Antibody Fv design against a Shewanella DUF2492 family protein

The target was a DUF2492 family protein from an unclassified Shewanella, possibly one domain of it: MTQSIHGHKVMDFMVELGLKVELDLIAAIQHQFGASQRFHTCSATDLDAKALLDFLKTKGKLVAIEGEQWQLAAGQKCDH

The starting Fv, numbered sequentially along each chain: VH: EVQLVESGGGLVQPGGSLRLSCATSGFTFDEYGMSWVRQPPGKALEWLGFIRDEANGETTEYSASVKGRFSISRDNSQSILYLQMNTLRAEDSATYYCARELEKTGLILYWGQGTSVTVSS VL: DIVMTQSPSSLAVSAGEKVTMSCKSSQSLLDDYYKKNYLAWYQQKPGQSPKLLIYWASHRKSGVPDRFTGSGSGTDFTLTINGVQAEDLAVYYCKQSYSGNTFGGGTKLELK

Predicted structure:
């Protein structure tokens, strides 16, 4: 019985470890947090790993450059 | 920035007890698992145990070398991790590190500076 | 319990040389489903706390120079430093997290 995880924890995981942009992020998130894990943000709930990643990319929270590691866009974390 | 600061080390007699504290800042403490690792002078690192985050029930795991003698607890309101050490022996003399550890992969991304414990007559 | 064996226990090299050190586990550390090895390398410089260098046997943590390369799978793992620098003087520990948590005995790197 797993409580929802805030997307900032997933962003920290991606950035602190320096996950490569080419890595299968859905598998990596599922490996670390659980295959059935649900996520939320300040404005979205009940996301699976794919939906969370789509949300983060759409909101411009992460920078993706081929051959590089994931980085936070301007140090952004969840606000209102 | 993430900071982990251990305290409470010192000299203690064999059979005695000691409680170590780890004051944390720079992250949401109750969301992260925490561990203790020790290092006797001039020797290898030894993982001691782990306490899960609040959402995972703050359950604990221990190495065989300390199970039954040491206990890990946390105060999420104060963002403090504790190590209670009982029935201390000479072989427990070491630098004790507080660490932030990822639950499933066991990766330790942040370490404190350590506090020294000496068990001696 | 999984036993972790590191070799050599120490070595001395000149700056700019290539260094290789070994870590062996008594059981496979490979996750069958995600195909990741639960093996990490930590660096501990003199008088400092350890820090993570390599995770999943071969992935560099953010900020780790690419002269550090982790390789291997299953039970046999290697850390390579290609072009050792003075700042690399440290003890290097491997750690398994497949079943329980166990550090190796360490490999001490010294400069001649």
């Amino acid at each position: 019985m797993t409580q929802s995880i805030h997307g900032h924890k997933v962003m920290d995981f991606m950035v602190e470890l320096g996950l490569k942009v080419e890595l299968d992020l859905i598998a990596a998130i599922q490996h670390q947090f659980g295959a059935s894990q649900r996520f939320h943000t300040c404005s979205a709930t009940d996301l699976d790993a794919k939906a969370l990643l789509d949300f983060l990319k759409t909101k411009g929270k992460l920078v993706a450059i081929e051959g590089e590691q994931w980085q936070l866009a301007a140090g952004q974390k969840c606000d209102h | 920035e993430v900071q982990l600061v251990e305290s409470g080390g010192g000299l203690v007699q064999p059979g005695g007890s000691l409680r170590l504290s780890c004051a944390t800042s720079g992250f949401t403490f109750d969301e992260y698992g925490m561990s203790w690792v020790r290092q006797p002078p001039g020797k290898a690192l030894e993982w001691l145990g782990f306490i899960r985050d609040e959402a995972n029930g703050e359950t604990t795991e221990y190495s065989a070398s300390v199970k039954g003698r040491f206990s890990i607890s946390r105060d999420n309101s104060q963002s403090i991790l504790y190590l209670q050490m009982n029935t201390l022996r000479a072989e427990d003399s070491a630098t004790y590190y507080c660490a932030r550890e990822l639950e499933k992969t066991g990766l330790i991304l942040y370490w404190g500076q350590g506090t020294s414990v000496t068990v001696s007559s | 319990d999984i036993v972790m064996t590191q070799s050599p226990s120490s070595l001395a090299v000149s700056a700019g040389e290539k260094v290789t050190m070994s870590c062996k586990s008594s059981q496979s550390l490979l996750d069958d489903y995600y195909k990741k090895n639960y093996l990490a390398w930590y660096q501990q410089k003199p008088g400092q706390s350890p820090k993570l260098l390599i995770y999943w046997a071969s992935h560099r943590k953010s900020g780790v120079p690419d002269r550090f390369t982790g390789s291997g799978s299953g039970t046999d793992f290697t850390l390579t430093i290609n072009g050792v620098q003075a700042e690399d003087l440290a003890v290097y520990y491997c750690k398994q997290s497949y079943s329980g948590n166990t550090f190796g005995g360490g490999t001490k790197l010294e400069l001649k």

All structures and binding changes described here were computed, and none was measured.

The first mutant carried VL L30→F, at a CDR-L1 position with no steady target contact. Predicted affinity was lower, and the starting Fv remained the working design. The complex could not be modelled reliably, leaving the cause unclear.

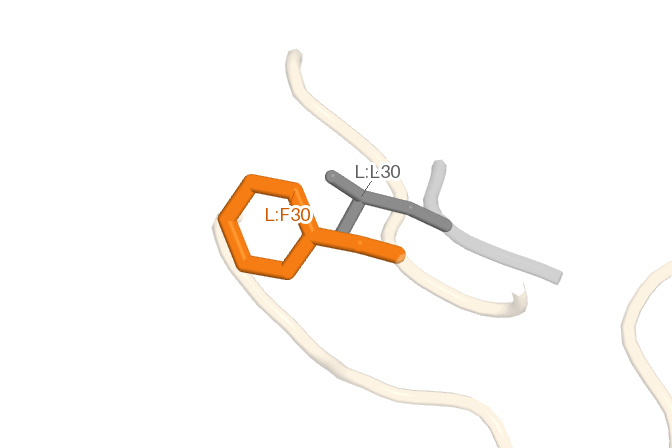
VL L30→F, with no target residue near enough to draw; close-ups show old side chains in gray, new ones in orange and target residues in blue. The close-ups each come from a single predicted structure, whose polar contacts are dashed; the text goes by what most predictions agree on, which may be fewer bonds.

Next came VH T105→V, VH L107→Y and VL Y34→S. In CDR-H3, T105 had hydrogen-bonded to target Q32 and L107 had rested on target L17, while Y34 in CDR-L1 had lain against target Q30 and H31, bonding to the Q30 backbone. The modelled interaction got weaker. With no dependable placement of the Fv, the loss could not be traced to any one change.

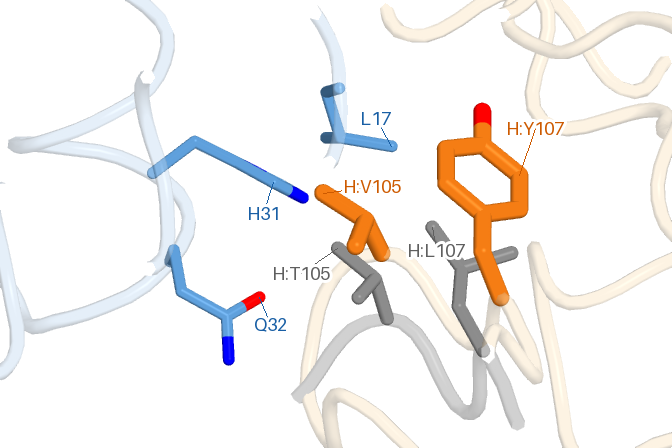
VH T105→V and L107→Y near target L17, H31 and Q32.

VH T105→M replaced the same hydrogen-bonding threonine, alongside VH L109→I, where leucine had contacted target E16 and L17. Predicted affinity was much higher, and this became the working design. M105 reached target F13, L17, A28, H31 and Q32 and bonded to Q32 through its backbone, while I109 retained only E16. VL K36 gained a salt bridge to target D24, though CDR-H1 lost bonds to target H8 and D12. The long, flexible methionine probably filled a partly hydrophobic hollow between helices, although the two changes were not separated.

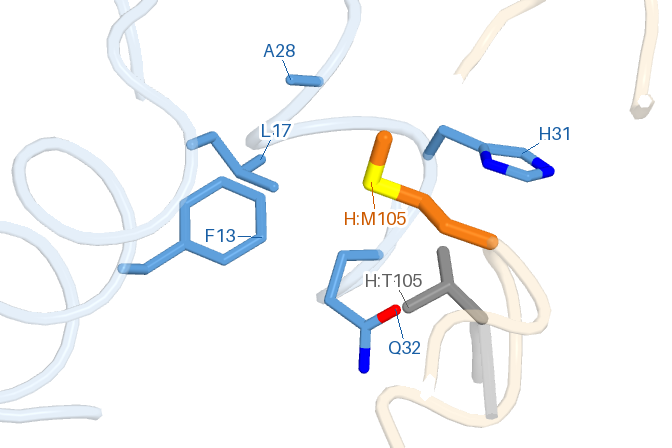
VH T105→M among target F13, L17, A28, H31 and Q32.

Another mutant combined VH D53→A, K104→T and L107→M. D53 in CDR-H2 had formed a salt bridge with target K9, K104 had lain along target H31 and Q32 with its backbone bonded to both, and L107 now only grazed target L17. The modelled interaction became much weaker. A53 lost the bridge, M107 stayed peripheral, and T104 made hydrogen bonds but no longer packed against Q32. Removing charge and reach at 104 may have contributed, as may the lost bridge.

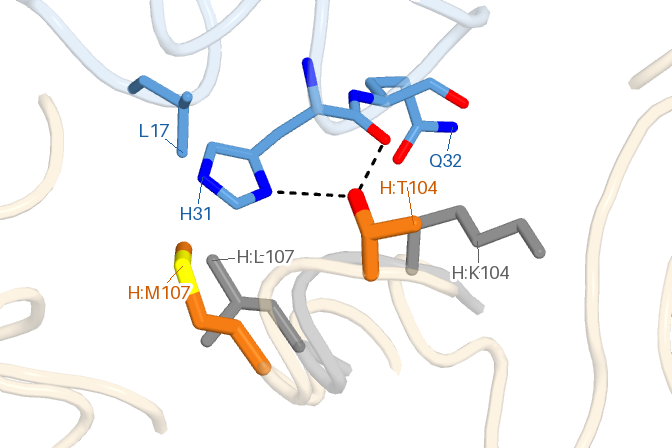
VH K104→T and L107→M beside target L17, H31 and Q32.

VH L102→V, VH K104→F and VL S62→Y were tried together. L102 had sat against target F13 and Q32, K104 against H31 and Q32, and S62 in CDR-L2 had hydrogen-bonded to the target backbone at V15, E16 and G18. This mutant was far inferior by the score and yielded no trustworthy structure. A tyrosine might not fit where serine approached the backbone so closely, but that remained conjecture.

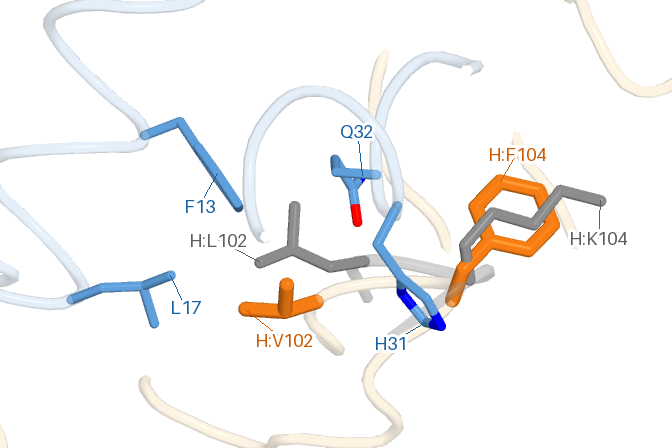
VH K104→F and L102→V near target F13, L17, H31 and Q32.

VH Y110→F and VL Y55→H each replaced a tyrosine. Y110 had hydrogen-bonded to target E16, and the framework residue Y55 had covered target L17 and L19 while bonding to the L17 backbone. Predicted affinity fell. Both new rings kept their nonpolar contacts but lost the hydrogen bonds, suggesting that at least one hydroxyl mattered.

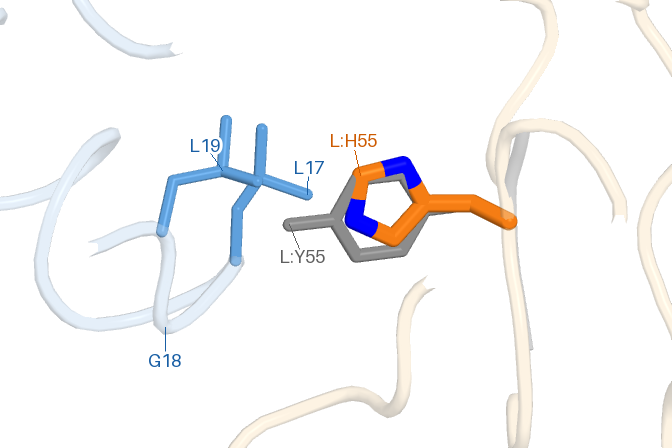
VL Y55→H beside target L17, G18 and L19.

VH E103→N altered a residue that had just brushed target Q32, and VH K104→I altered its neighbor on H31 and Q32. The result was a much weaker modelled interaction. N103 made no lasting contact, and I104 still touched both residues but lacked the backbone hydrogen bonds. VH M105 also left target A28, and the VH D53 salt bridge disappeared. A branched side chain at 104 may have unsettled the loop.

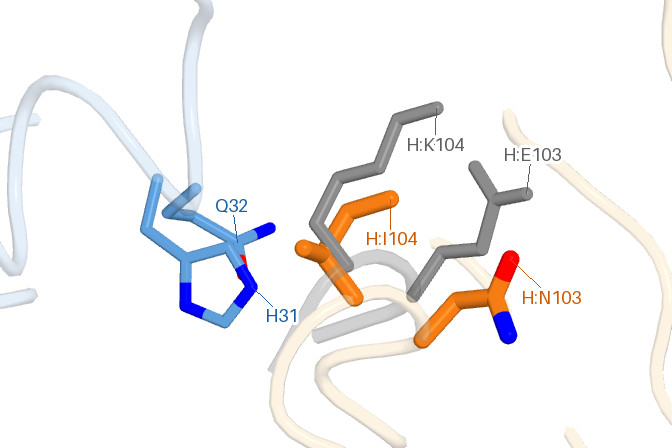
VH K104→I and E103→N next to target H31 and Q32.

VH L102→Q changed only the leucine lying against target F13 and Q32. Predicted affinity dropped sharply. Glutamine kept those contacts and even added a hydrogen bond to target E16, but VH K104 lost its backbone bond to Q32, and the M105 contact with A28 and the D53 salt bridge went too. A polar amide apparently suited the aromatic F13 less well than leucine did.

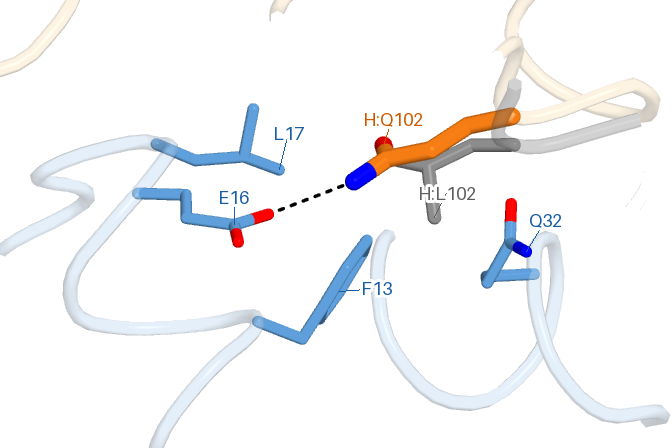
VH L102→Q with target F13, E16, L17 and Q32.

VH M105→I exchanged the methionine spanning target F13, L17, A28, H31 and Q32 for another hydrophobic residue. The mutant was inferior by the score. Isoleucine held the backbone bond to Q32 but otherwise touched only H31. This single change suggested that the hollow called for methionine's reach as well as its nonpolar character.

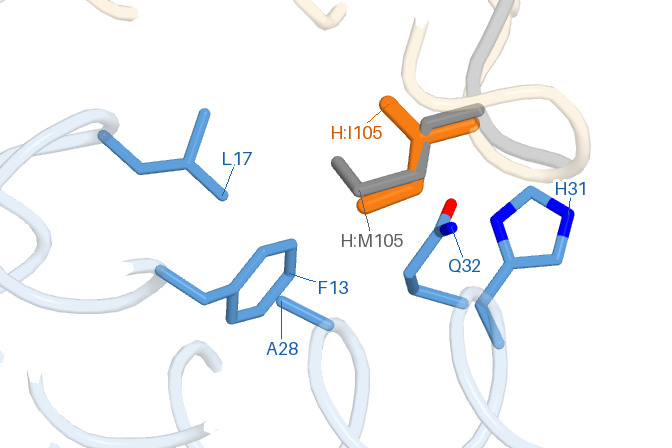
VH M105→I among target F13, L17, A28, H31 and Q32.

VH A55→D, in slight contact with target Q3, was paired with VH L102→P at the site on target F13 and Q32. The modelled interaction weakened. D55 remained marginal, while P102 left F13 and scarcely met Q32. VH K104 and M105 both lost their backbone bonds to Q32, plausibly because proline constrained the loop differently.

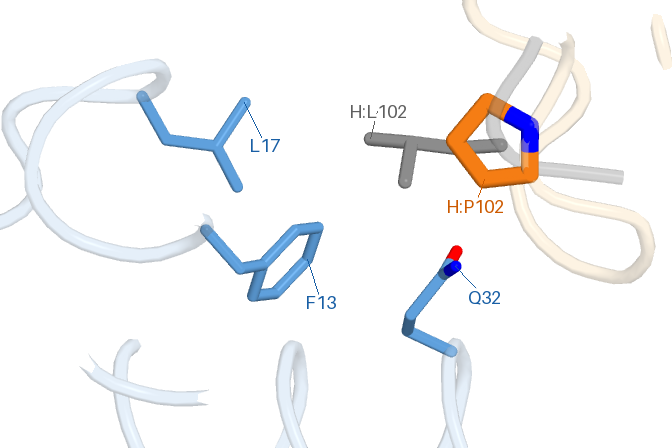
VH L102→P near target F13, L17 and Q32.

VH I109→Y put a large ring where isoleucine had touched target E16. Predicted affinity was much lower. Tyrosine contacted L17 as well as E16, but VH M105 no longer packed against target A28 and Q32, and VL W56 left target A27. The added bulk seemed to push more valuable contacts apart.

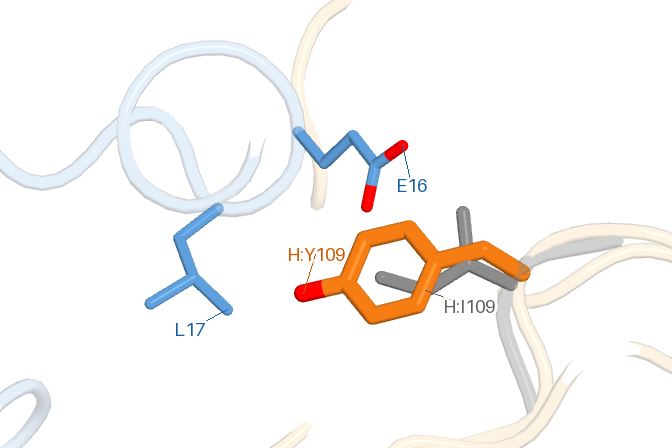
VH I109→Y beside target E16 and L17.

VH G33→A added a methyl group at a CDR-H1 position that had no steady contact with the target. The modelled interaction got stronger, and the change entered the working design. Alanine made no contact either. VH E103 gained a hydrogen bond to target Q32, while the bridge from VH D53 to target K9 and the bond from VL Y38 to target H31 were lost. The contacts did not clearly explain the gain, which might have come from a stiffer backbone.

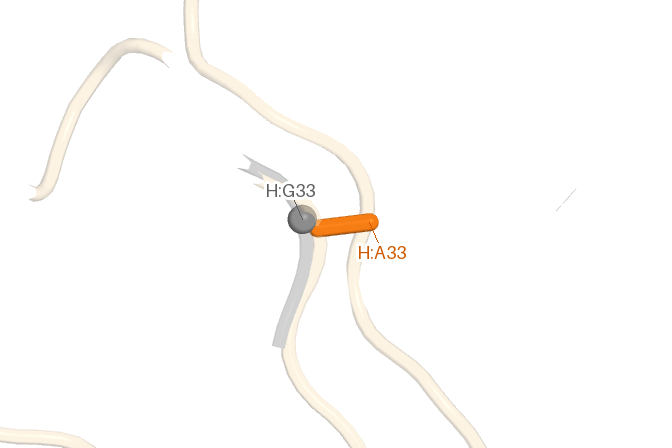
VH G33→A, with no target residue close enough to show.

VH K104→F was then tested alone, replacing the lysine along target H31 and Q32. Predicted affinity went down. Phenylalanine preserved the same packing and backbone bonds, so contacts offered no explanation. A flexible, positively charged side chain may simply have suited this polar helix end better.

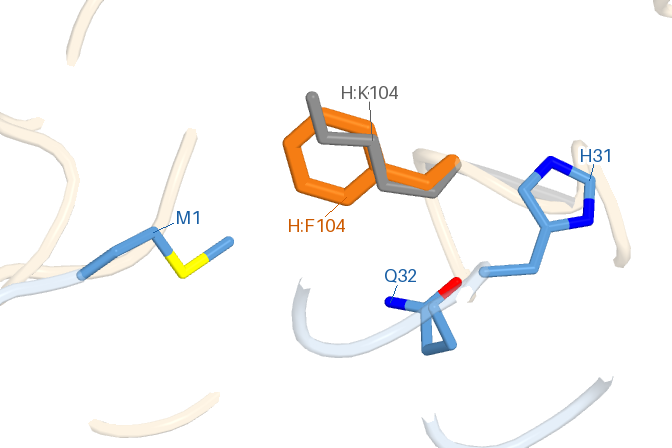
VH K104→F with target M1, H31 and Q32.

VH K104→R, at that same site, came with VL Y38→D and VL H59→F. Y38 had leaned on target H31, and H59 in CDR-L2 had touched target L19 and hydrogen-bonded to D24. This mutant was superior by the score and became the working design. R104 kept the backbone bonds and added a side-chain bond to the H31 backbone. F59 lay against L19 and D24, D38 hardly reached H31, and VL W56 gained a hydrogen bond to H31. Arginine probably suited the carbonyls at the helix end, and phenylalanine the nonpolar L19, but no change was isolated.

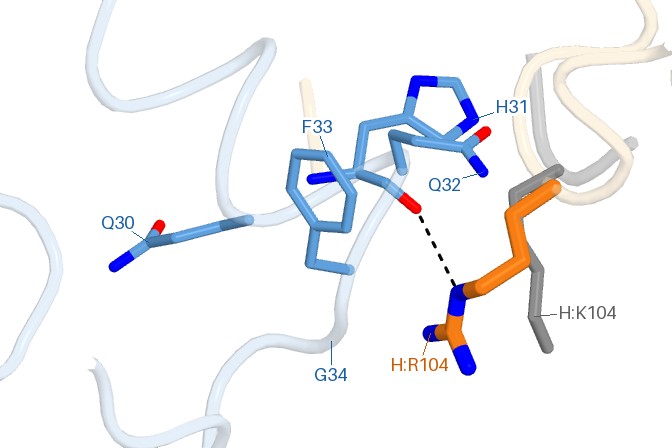
VH K104→R beside target Q30, H31, Q32, F33 and G34.

VL Y55→G and F59→I removed the rings that had lain over target L17 and L19, and over L19 and D24, respectively. The modelled interaction was far weaker. G55 lost all steady contact, including the bond to the L17 backbone, and I59 retained only L19. VL W56 also withdrew from L19. Uncovering this leucine patch was a likely cause.

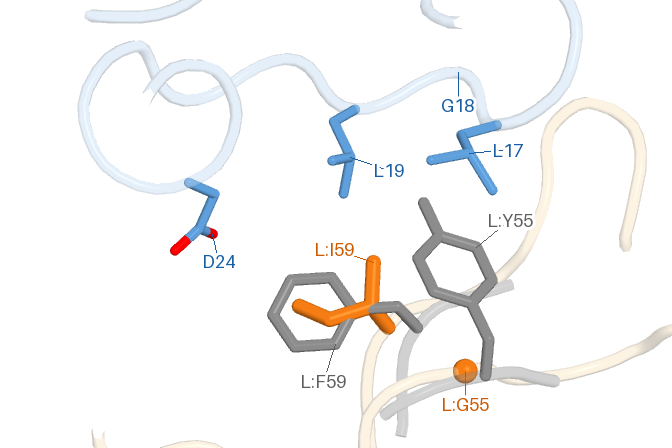
VL F59→I and Y55→G near target L17, G18, L19 and D24.

VH L102→I changed the leucine on target F13 and Q32, and VL Y34→W changed the tyrosine on Q30 and H31. Predicted affinity fell steeply. I102 kept its partners, and W34 added target A27 but lost the bond to the Q30 backbone. Hydrogen bonds from VH R104, VH M105 and VL W56 to H31 and Q32 were also lost. Either altered shape could have disturbed that network.

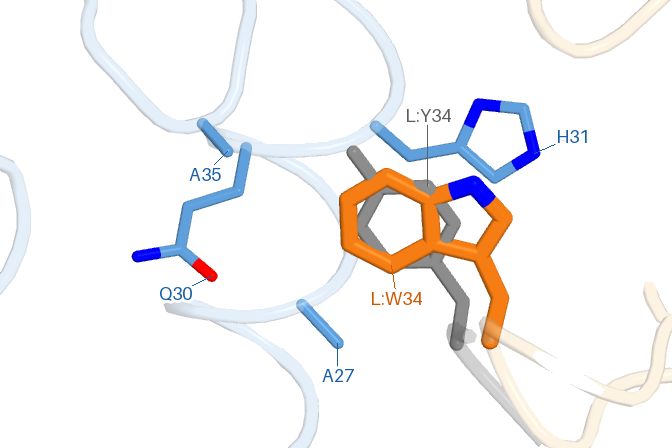
VL Y34→W against target A27, Q30, H31 and A35.

VH R100→M replaced the arginine in a salt bridge with target E16, while VL Y34→F removed the hydroxyl bonded to the target Q30 backbone. Predicted affinity was about the same, and the working design was kept. M100 had no steady contact, but VL K61 formed a bridge to E16, and F34 lay against A27, Q30 and H31. These gains may have offset the losses.

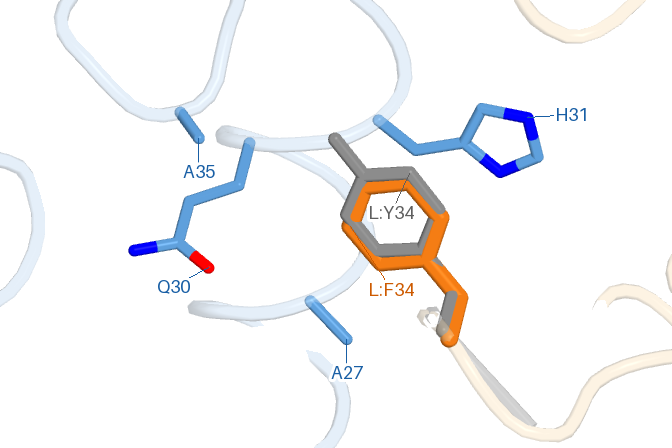
VL Y34→F against target A27, Q30, H31 and A35.

The best design overall carried VH G33→A, K104→R, T105→M and L109→I with VL Y38→D and H59→F. Its interface was modelled with confidence, and its predicted affinity was much higher than at the start.

Its sequence: VH: EVQLVESGGGLVQPGGSLRLSCATSGFTFDEYAMSWVRQPPGKALEWLGFIRDEANGETTEYSASVKGRFSISRDNSQSILYLQMNTLRAEDSATYYCARELERMGLIIYWGQGTSVTVSS VL: DIVMTQSPSSLAVSAGEKVTMSCKSSQSLLDDYYKKNDLAWYQQKPGQSPKLLIYWASFRKSGVPDRFTGSGSGTDFTLTINGVQAEDLAVYYCKQSYSGNTFGGGTKLELK

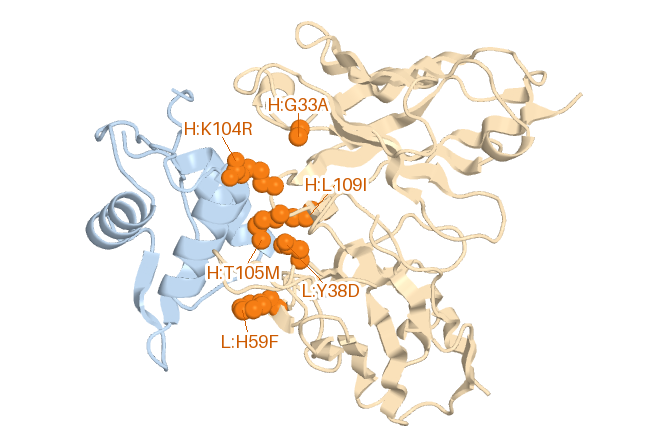
The final complex, with the target in pale blue, the Fv in pale orange and side chains differing from the start as orange spheres.

The predictions favored a binder that filled the region around target F13, L17, H31 and Q32 with a long methionine at VH 105 and a leucine at VH 102. They favored lysine or arginine at VH 104, with the CDR-H3 backbone bonded to H31 and Q32, a compact aliphatic residue at VH 109, and alanine over glycine at VH 33. On less isolated evidence, they favored aromatics at VL 55 and 59 over target L17 and L19, tyrosine at VH 110 and a positive charge near target E16, a small serine at VL 62, and tyrosine or phenylalanine at VL 34. They disfavored polar or reshaped residues at VH 102, hydrophobic ones at VH 104, shorter reach at VH 105 and bulk at VH 109. Extra contacts generally did not pay when they came at the expense of the CDR-H3 hold on H31 and Q32.